Engineer: This site on the phosphocarrier protein HPr from Chlamydiales mixes exposed hydrophobic side chains with charged and polar ones. A binder has to cover the greasy parts without stranding polar groups away from water. Here are the target and a 63-residue minibinder.

Target: MKKFSFAVTVTSPQGLHTRPATFIVKLLKGFSSTVTFTFNGETVNAKSVMNILLLAADQNSKIEVTVEGSDADLLKESLIKVFEQGFMERCNGG

Starting binder: SEEEEDKLGFNMNPKEFKGAFRRFSRLLLKKGDMSKKQLKKLGKKSPKTIKRKMKNWAMKNFQ

Predicted starting complex, target first:
Amino acid sequence: MKKFSFAVTVTSPQGLHTRPATFIVKLLKGFSSTVTFTFNGETVNAKSVMNILLLAADQNSKIEVTVEGSDADLLKESLIKVFEQGFMERCNGG
Amino acid sequence: SEEEEDKLGFNMNPKEFKGAFRRFSRLLLKKGDMSKKQLKKLGKKSPKTIKRKMKNWAMKNFQ
């Protein structure tokens, strides 16, 4: 079982509002690993939309992500891609 | 619980709920949307009522 941390940056101009928060939770619920977000001294379970919204992370906020579990490496890869690509953009005409 | 998960992916165990209410309270005080007196009164209500209020506020303020 692996446990490690990494950082992601909020690029959305409106921050981690309802749409990106919902997308993140749906993604993370596909993994068995536990995952927490830490921002401004608050650490929350990231598999809850309410928890993510109440972080109140605006654009350019750096969030520390801690993951633990057998699929933690895959979770990290997926989450980094979502933050880098913007979770409000479609890949291509879909 | 399952309604909250189905509608917006809102999902919170009891430990998370306590922390969420603390963060919610801090945000509402900073924004001026509720007073300390109003939040103390809300904190005495059932967890279901508190979750509903938090969800409604968050949906309005983080769209």
């Amino acid at each position: 079982m692996k446990k490690f941390s990494f950082a992601v940056t909020v690029t959305s101009p409106q921050g981690l509002h309802t749409r990106p928060a919902t997308f993140i939770v749906k993604l993370l619920k596909g993994f068995s690993s536990t995952v927490t977000f830490t921002f401004n001294g608050e650490t929350v379970n990231a598999k809850s939309v309410m928890n993510i919204l109440l972080l109140a992370a605006d654009q350019n906020s750096k969030i520390e992500v801690t993951v633990e579990g057998s699929d933690a490496d895959l979770l990290k890869e997926s989450l980094i891609k979502v933050f880098e690509q913007g979770f409000m953009e479609r890949c291509n005409g879909g | 619980s399952e309604e909250e998960e189905d509608k917006l992916g809102f999902n919170m165990n009891p430990k998370e709920f306590k922390g969420a209410f603390r963060r919610f309270s801090r945000l509402l005080l900073k924004k001026g949307d509720m007073s300390k007196k109003q939040l103390k009164k809300l904190g005495k209500k059932s967890p279901k009522t508190i979750k509903r209020k938090m969800k409604n506020w968050a949906m309005k303020n983080f769209q």

How do they meet?

Analyst: Every structure here is a computer model, and every outcome is a prediction drawn from those models, not a measurement. The binder's F10, M12 and M54 lie against target M50, while its F24 and L27 cover target L54. Binder R22, R23 and R26 form salt bridges with target E42, and binder F62 rests on target H17, L53 and A56.

Engineer: Each mutant builds on the best design so far. What does K to R at position 55, in the binder's fourth helix, do?

Analyst: It ranks better and is carried forward. Either side chain only grazes target M50, so the gain may be indirect. Binder L8 and G9 pick up backbone hydrogen bonds to target M50 and S48, while binder M12 leaves M50 and E16 loses its bond to target N45.

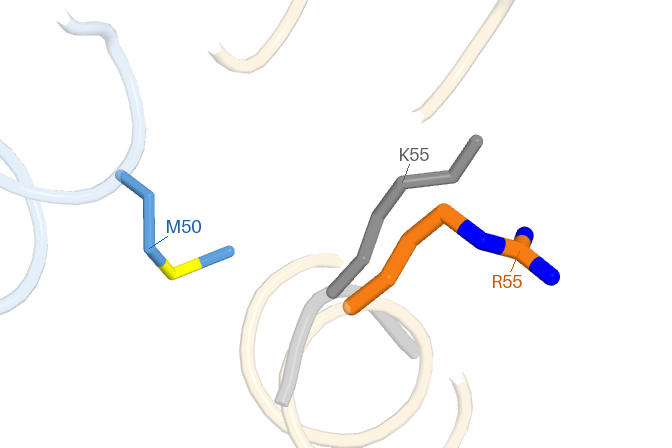
K to R at position 55 beside target M50, with the old side chain gray, the new one orange and the target's residues blue. Dashes in these pictures mark polar contacts in a single prediction; the text follows the consensus of the predictions, so the two can differ.

Engineer: And N to A at position 11 with D to H at position 33, both in loops?

Analyst: That mutant ranks worse. Neither original residue holds a steady contact; A11 brushes target S48, and H33 stays clear. Binder F10 and M12 gain packing, but L8 loses a backbone hydrogen bond to target V49, which may matter more.

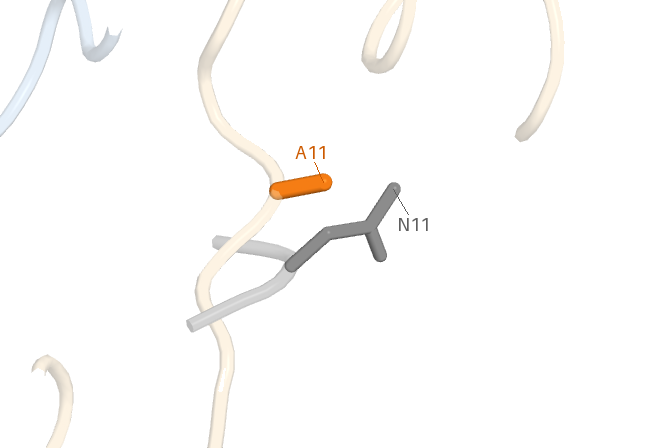
N to A at position 11, with no target residue near enough to draw.

Engineer: What about G to F at position 9, in the first helix, with N to S at position 11?

Analyst: The pair ranks far better and becomes the best design so far. F9 keeps glycine's backbone bond to target S48, packs against V49 and M50, and bonds to the M50 backbone in place of binder L8, which now reaches target K26. S11 only skims the surface. A ring covering exposed hydrophobic groups is a plausible cause, though neither mutation is isolated.

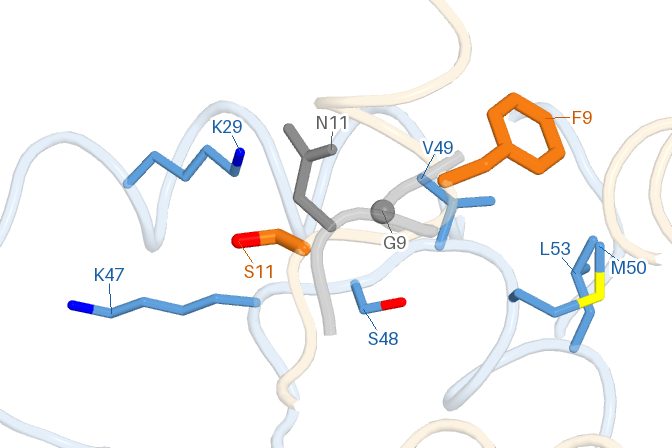
G to F at position 9 and N to S at position 11, near target K29, K47, S48, V49, M50 and L53.

Engineer: How does E to Q at position 16, in the second helix, fare?

Analyst: Worse. Both residues make only glancing contact with target N45. Binder R23 gains packing on target L54 while L27 loses A56, but these shifts don't clearly explain why removing the charge hurts.

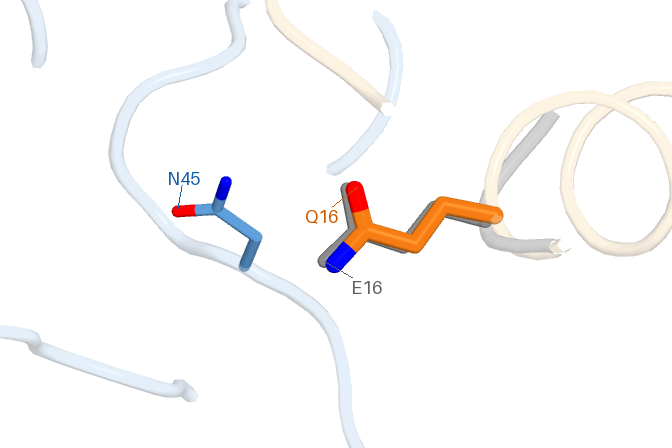
E to Q at position 16, beside target N45.

Engineer: Suppose we take A to W at position 20 and M to N at position 59.

Analyst: The mutant ranks far worse. Alanine hardly reaches the target, whereas W20 presses on M50 and L54 and bonds to the M50 backbone. N59 gives up methionine's packing on target T18, and binder F9, R23 and F62 lose hydrogen bonds. The large ring may be prying the interface apart, or the lost methionine may be responsible.

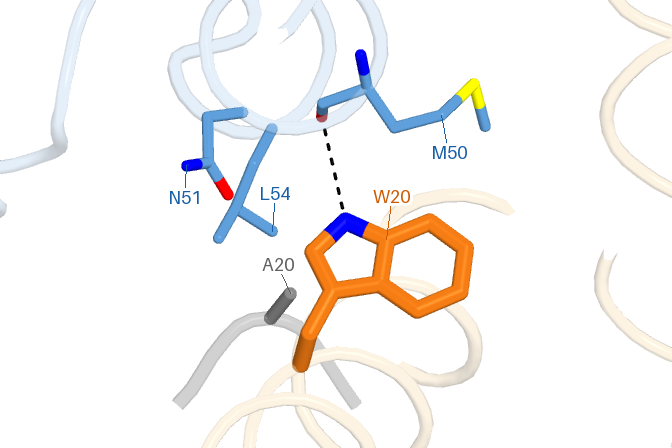
A to W at position 20, with target M50, N51 and L54.

Engineer: What comes of Q to E at position 38, in the third helix?

Analyst: It ranks about the same and isn't kept. Neither residue has a lasting contact with the target, so the added charge presumably sits in water.

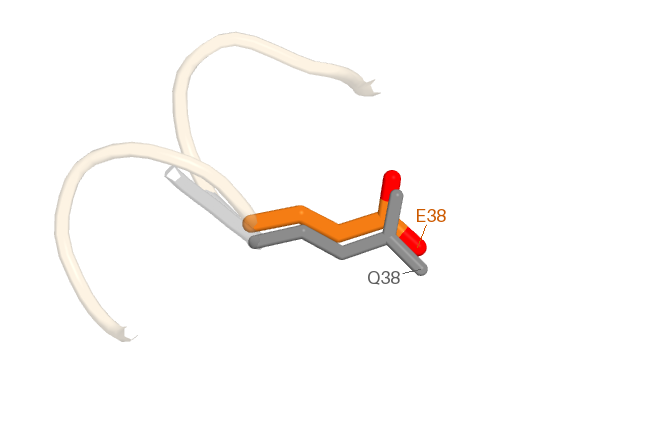
Q to E at position 38, with no target residue close enough to show.

Engineer: And S to Q at position 11 alongside L to I at position 27?

Analyst: Together they rank worse. Q11 skims the same polar residues as serine. I27 keeps target L54 but loses A56, perhaps because isoleucine branches nearer the backbone. Binder W57 gains L54 as A58 leaves M50, and the blame can't be assigned to either mutation.

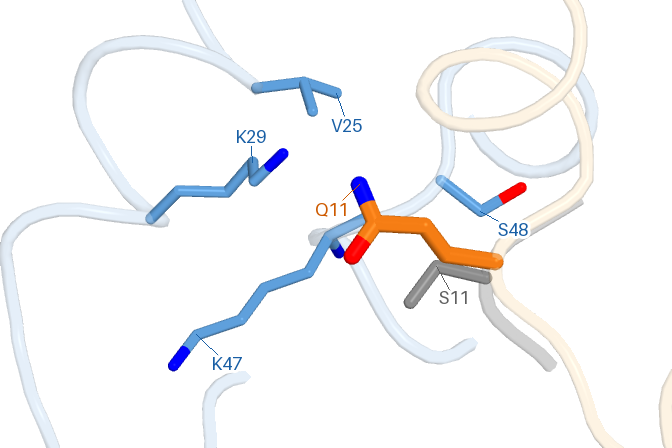
S to Q at position 11, near target V25, K29, K47 and S48.

Engineer: What happens with K to E at position 7 and F to K at position 9?

Analyst: This ranks far worse, and no reliable bound arrangement emerges. Previously, K7's backbone bonded to target K29 and F9 covered V49 and M50. Putting a charge on that hydrophobic patch is probably costly, though the charge reversal at position 7 could contribute.

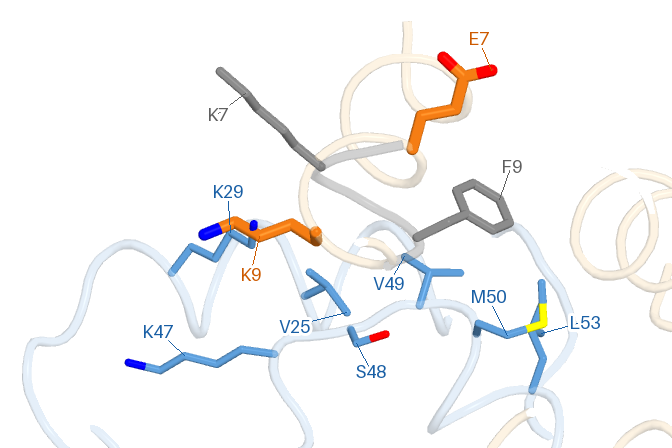
K to E at position 7 and F to K at position 9, overlaid on the earlier pose near target K29, V49 and M50.

Engineer: What about D to H at position 33 by itself?

Analyst: The ranking is essentially unchanged, so D33 stays. Neither residue engages the target. The bond to target S48 passes from binder F9 to S11, and L27 slips off target L54. This points toward the alanine at position 11 in the earlier pairing, although the surrounding design has since changed.

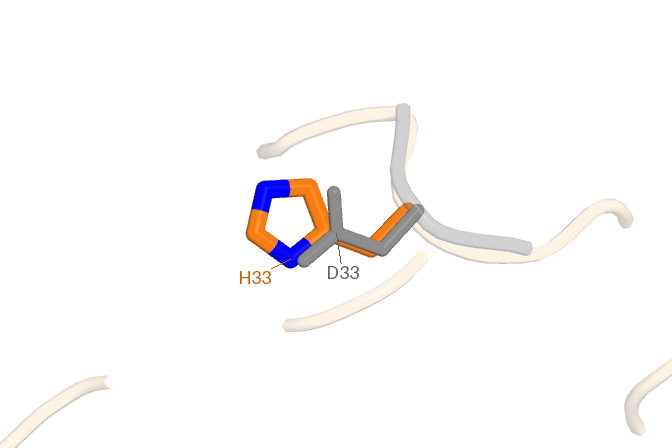
D to H at position 33, with no target residue within drawing range.

Engineer: How about A to L at position 58, in the fourth helix?

Analyst: It ranks far worse. Alanine packs against target M50, and leucine extends to L53 and L54 as well. Binder F9 and M12 also gain packing, while L27 loses target A56. More contact isn't necessarily a better fit: I infer that this space suits a small side chain.

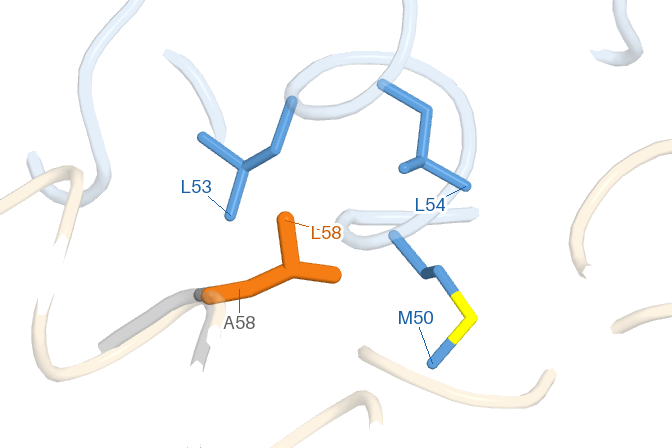
A to L at position 58, facing target M50, L53 and L54.

Engineer: And R to H at position 23 with M to F at position 59?

Analyst: That combination ranks far worse. R23 lies along target E42 and V44, with a salt bridge to E42 and a hydrogen bond to N51. H23 still touches E42 but trades the rest for packing and a backbone bond at L54. F59 loses methionine's hold on target T18, and binder L27 loses A56. Either mutation could be responsible.

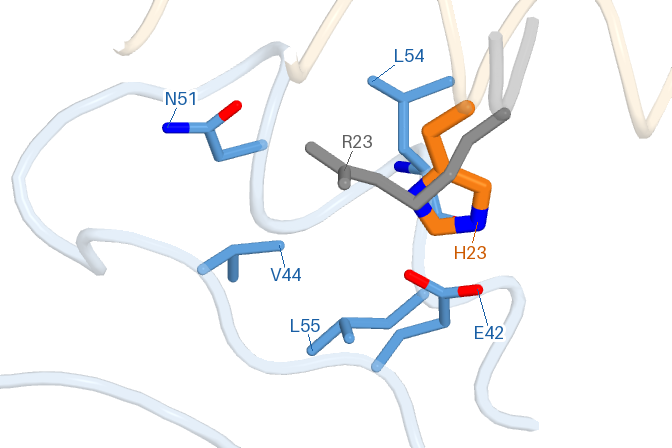
R to H at position 23, among target E42, V44, N51, L54 and L55.

Engineer: Where does L to F at position 27 land, with Q to M at position 63?

Analyst: It ranks far worse. Leucine spans target L54 and A56, but the ring keeps only A56. At the binder's tip, M63 brushes target H17 much as glutamine does, and also T18, which binder M59 releases. Both replacements for L27 lose part of its footprint, suggesting that shape matters, though neither comes alone.

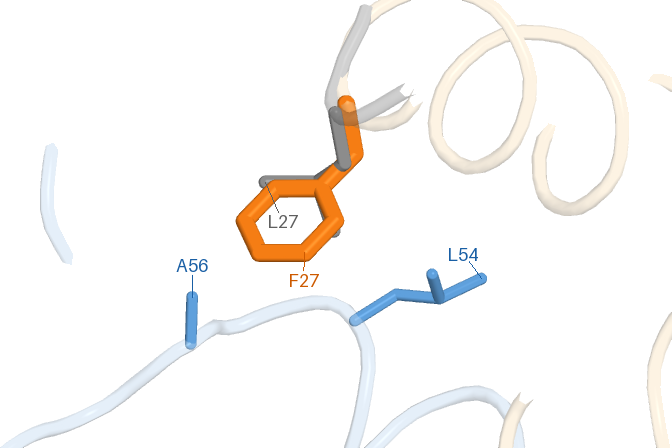
L to F at position 27, next to target L54 and A56.

Engineer: Take F to V at position 9 and E to I at position 16.

Analyst: The result ranks far worse, with no trustworthy pose to inspect. Valine may be too short to replace the ring over target V49 and M50. E16 only grazes target N45, but changing it alone already hurts, so it could share the blame.

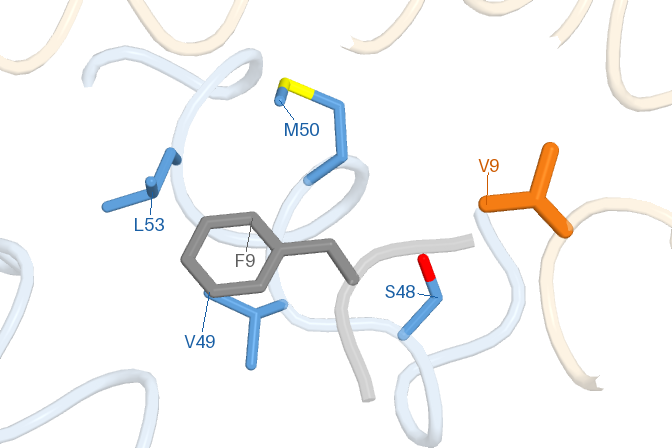
F to V at position 9, superimposed on the earlier pose by target S48, V49, M50 and L53.

Engineer: What of L to F at position 8 and F to Y at position 10?

Analyst: They rank far worse. Like leucine, F8 packs against target V25, K26 and V49 and bonds to the V49 backbone. Y10 stays on target M50. The contacts don't account for the drop.

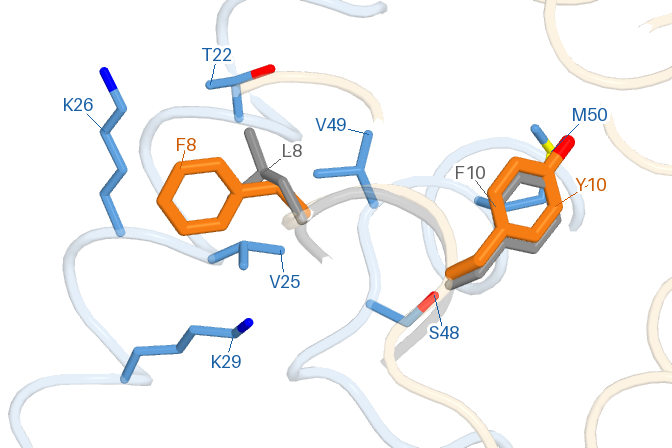
L to F at position 8 and F to Y at position 10, near target V25, K26, V49 and M50.

Engineer: And F to Y at position 9 with L to V at position 28?

Analyst: This mutant ranks better and is now the best design so far. Y9 preserves the packing on target V49 and M50 and the backbone bonds to S48 and M50. Position 28, in the second helix, has no steady contact either way, and binder M59 loses target T18. The contacts reveal neither the reason for the gain nor which mutation supplies it.

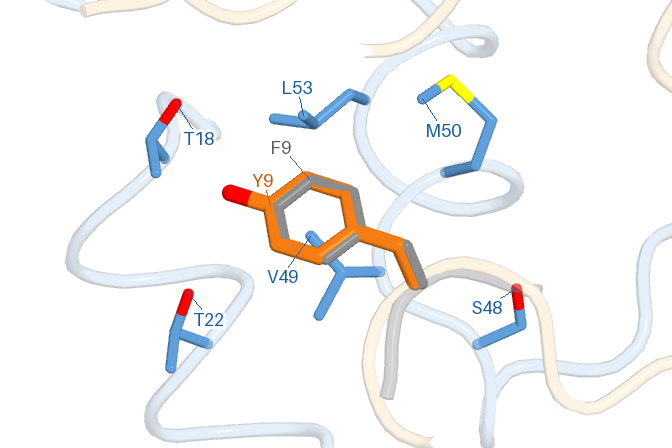
F to Y at position 9, with target T18, T22, S48, V49, M50 and L53.

Engineer: What follows from F to L at position 10 plus R to F at position 23?

Analyst: It ranks far worse, and the model finds no convincing placement. The mutations remove the ring on target M50 and the arginine reaching E42 and N51. With separate parts of the interface altered at once, their effects can't be untangled.

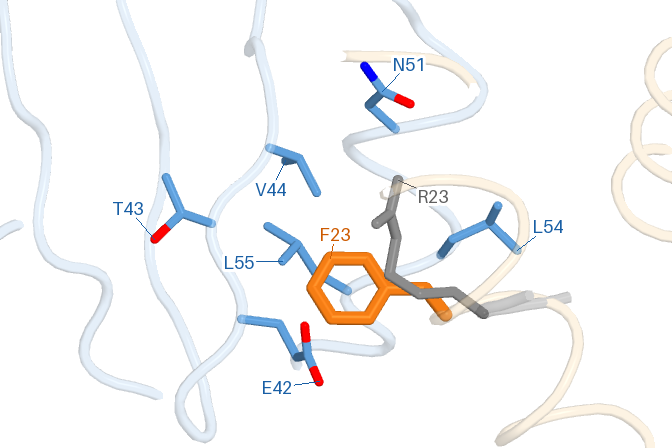
R to F at position 23, near target E42, V44, N51 and L54.

Engineer: How about Y to F at position 9 with R to H at position 23?

Analyst: These rank far worse. F9 keeps target V49 and M50 and adds L53, but loses the S48 bond. H23 again trades arginine's polar contacts for L54, while binder L8 and L27 lose packing. Since F9 serves well in an earlier design, histidine is the likelier cause, though that remains an inference.

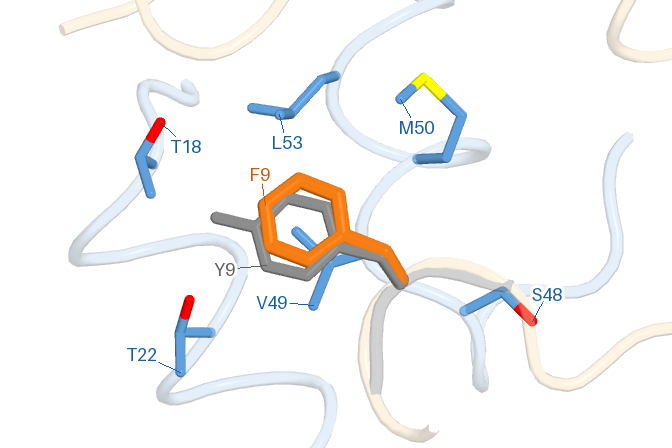
Y to F at position 9, beside target S48, V49, M50 and L53.

Engineer: And L to I at position 8 with R to F at position 55?

Analyst: The mutant ranks about level and isn't adopted. I8 retains its packing and backbone bond with target V49 but releases V25 and K26. F55, like arginine, hardly reaches target M50. Binder M59 regains target T18 as M54 leaves M50, so gains and losses may cancel.

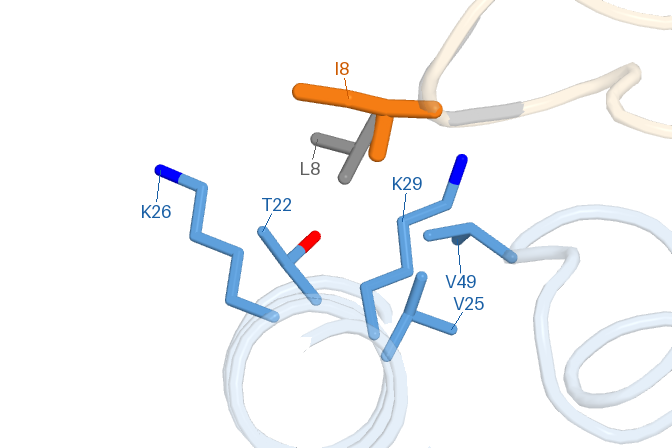
L to I at position 8, near target T22, V25, K26, K29 and V49.

Engineer: What does R to L at position 23 do alone?

Analyst: It ranks about the same, so arginine stays. L23 gives up the salt bridge to target E42, the bond to N51 and the contact with V44, packing instead on E42 and L54. That salt bridge thus appears dispensable, perhaps because hydrophobic packing compensates. The poor results with rings here may reflect their shape or their partner mutations.

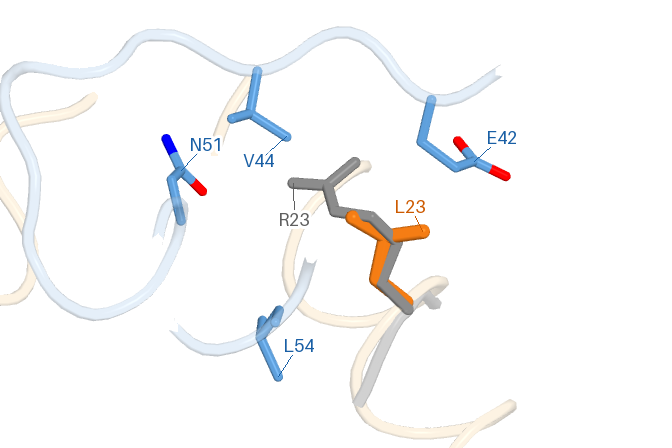
R to L at position 23, with target E42, V44, N51 and L54.

Engineer: Which design comes out best overall?

Analyst: The one with G to Y at position 9, N to S at position 11, L to V at position 28 and K to R at position 55. It ranks far better than the start, with a confidently predicted interface.

Final binder: SEEEEDKLYFSMNPKEFKGAFRRFSRLVLKKGDMSKKQLKKLGKKSPKTIKRKMRNWAMKNFQ

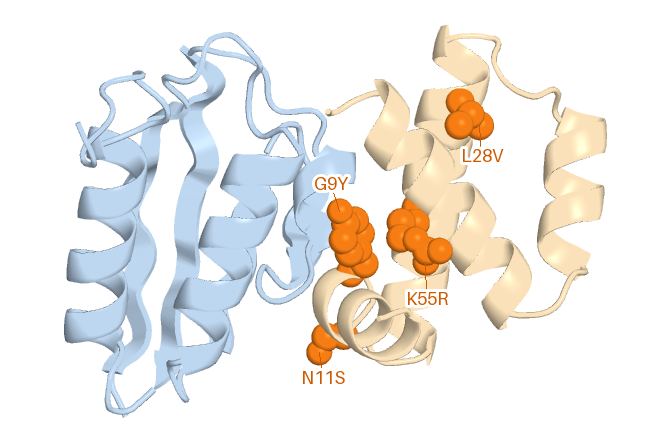
The whole final complex, with the target pale blue, the binder pale orange and side chains differing from the start as orange spheres.

Engineer: So what does this target want from a binder?

Analyst: The predictions favor hydrophobic cover over target V49 and M50, with an aromatic ring at binder position 9 and backbone hydrogen bonds from positions 8 and 9. Binder F10, M54 and a small A58 surround M50. F24 and L27 cover target L54, L27 also reaches A56, and F62 holds the region around H17, T18 and L53. At the polar edge, binder R22 and R23 pair with target E42, although leucine does about as well at 23, and glutamate is preferred to glutamine at 16.

The clearest thing to avoid is extra bulk at binder position 58. Paired mutations also caution against lysine or valine at 9, rings at 20, 23 or 27, and combining phenylalanine at 8 with tyrosine at 10. Throughout, the models favor side chains that fit the space over those that merely add contacts.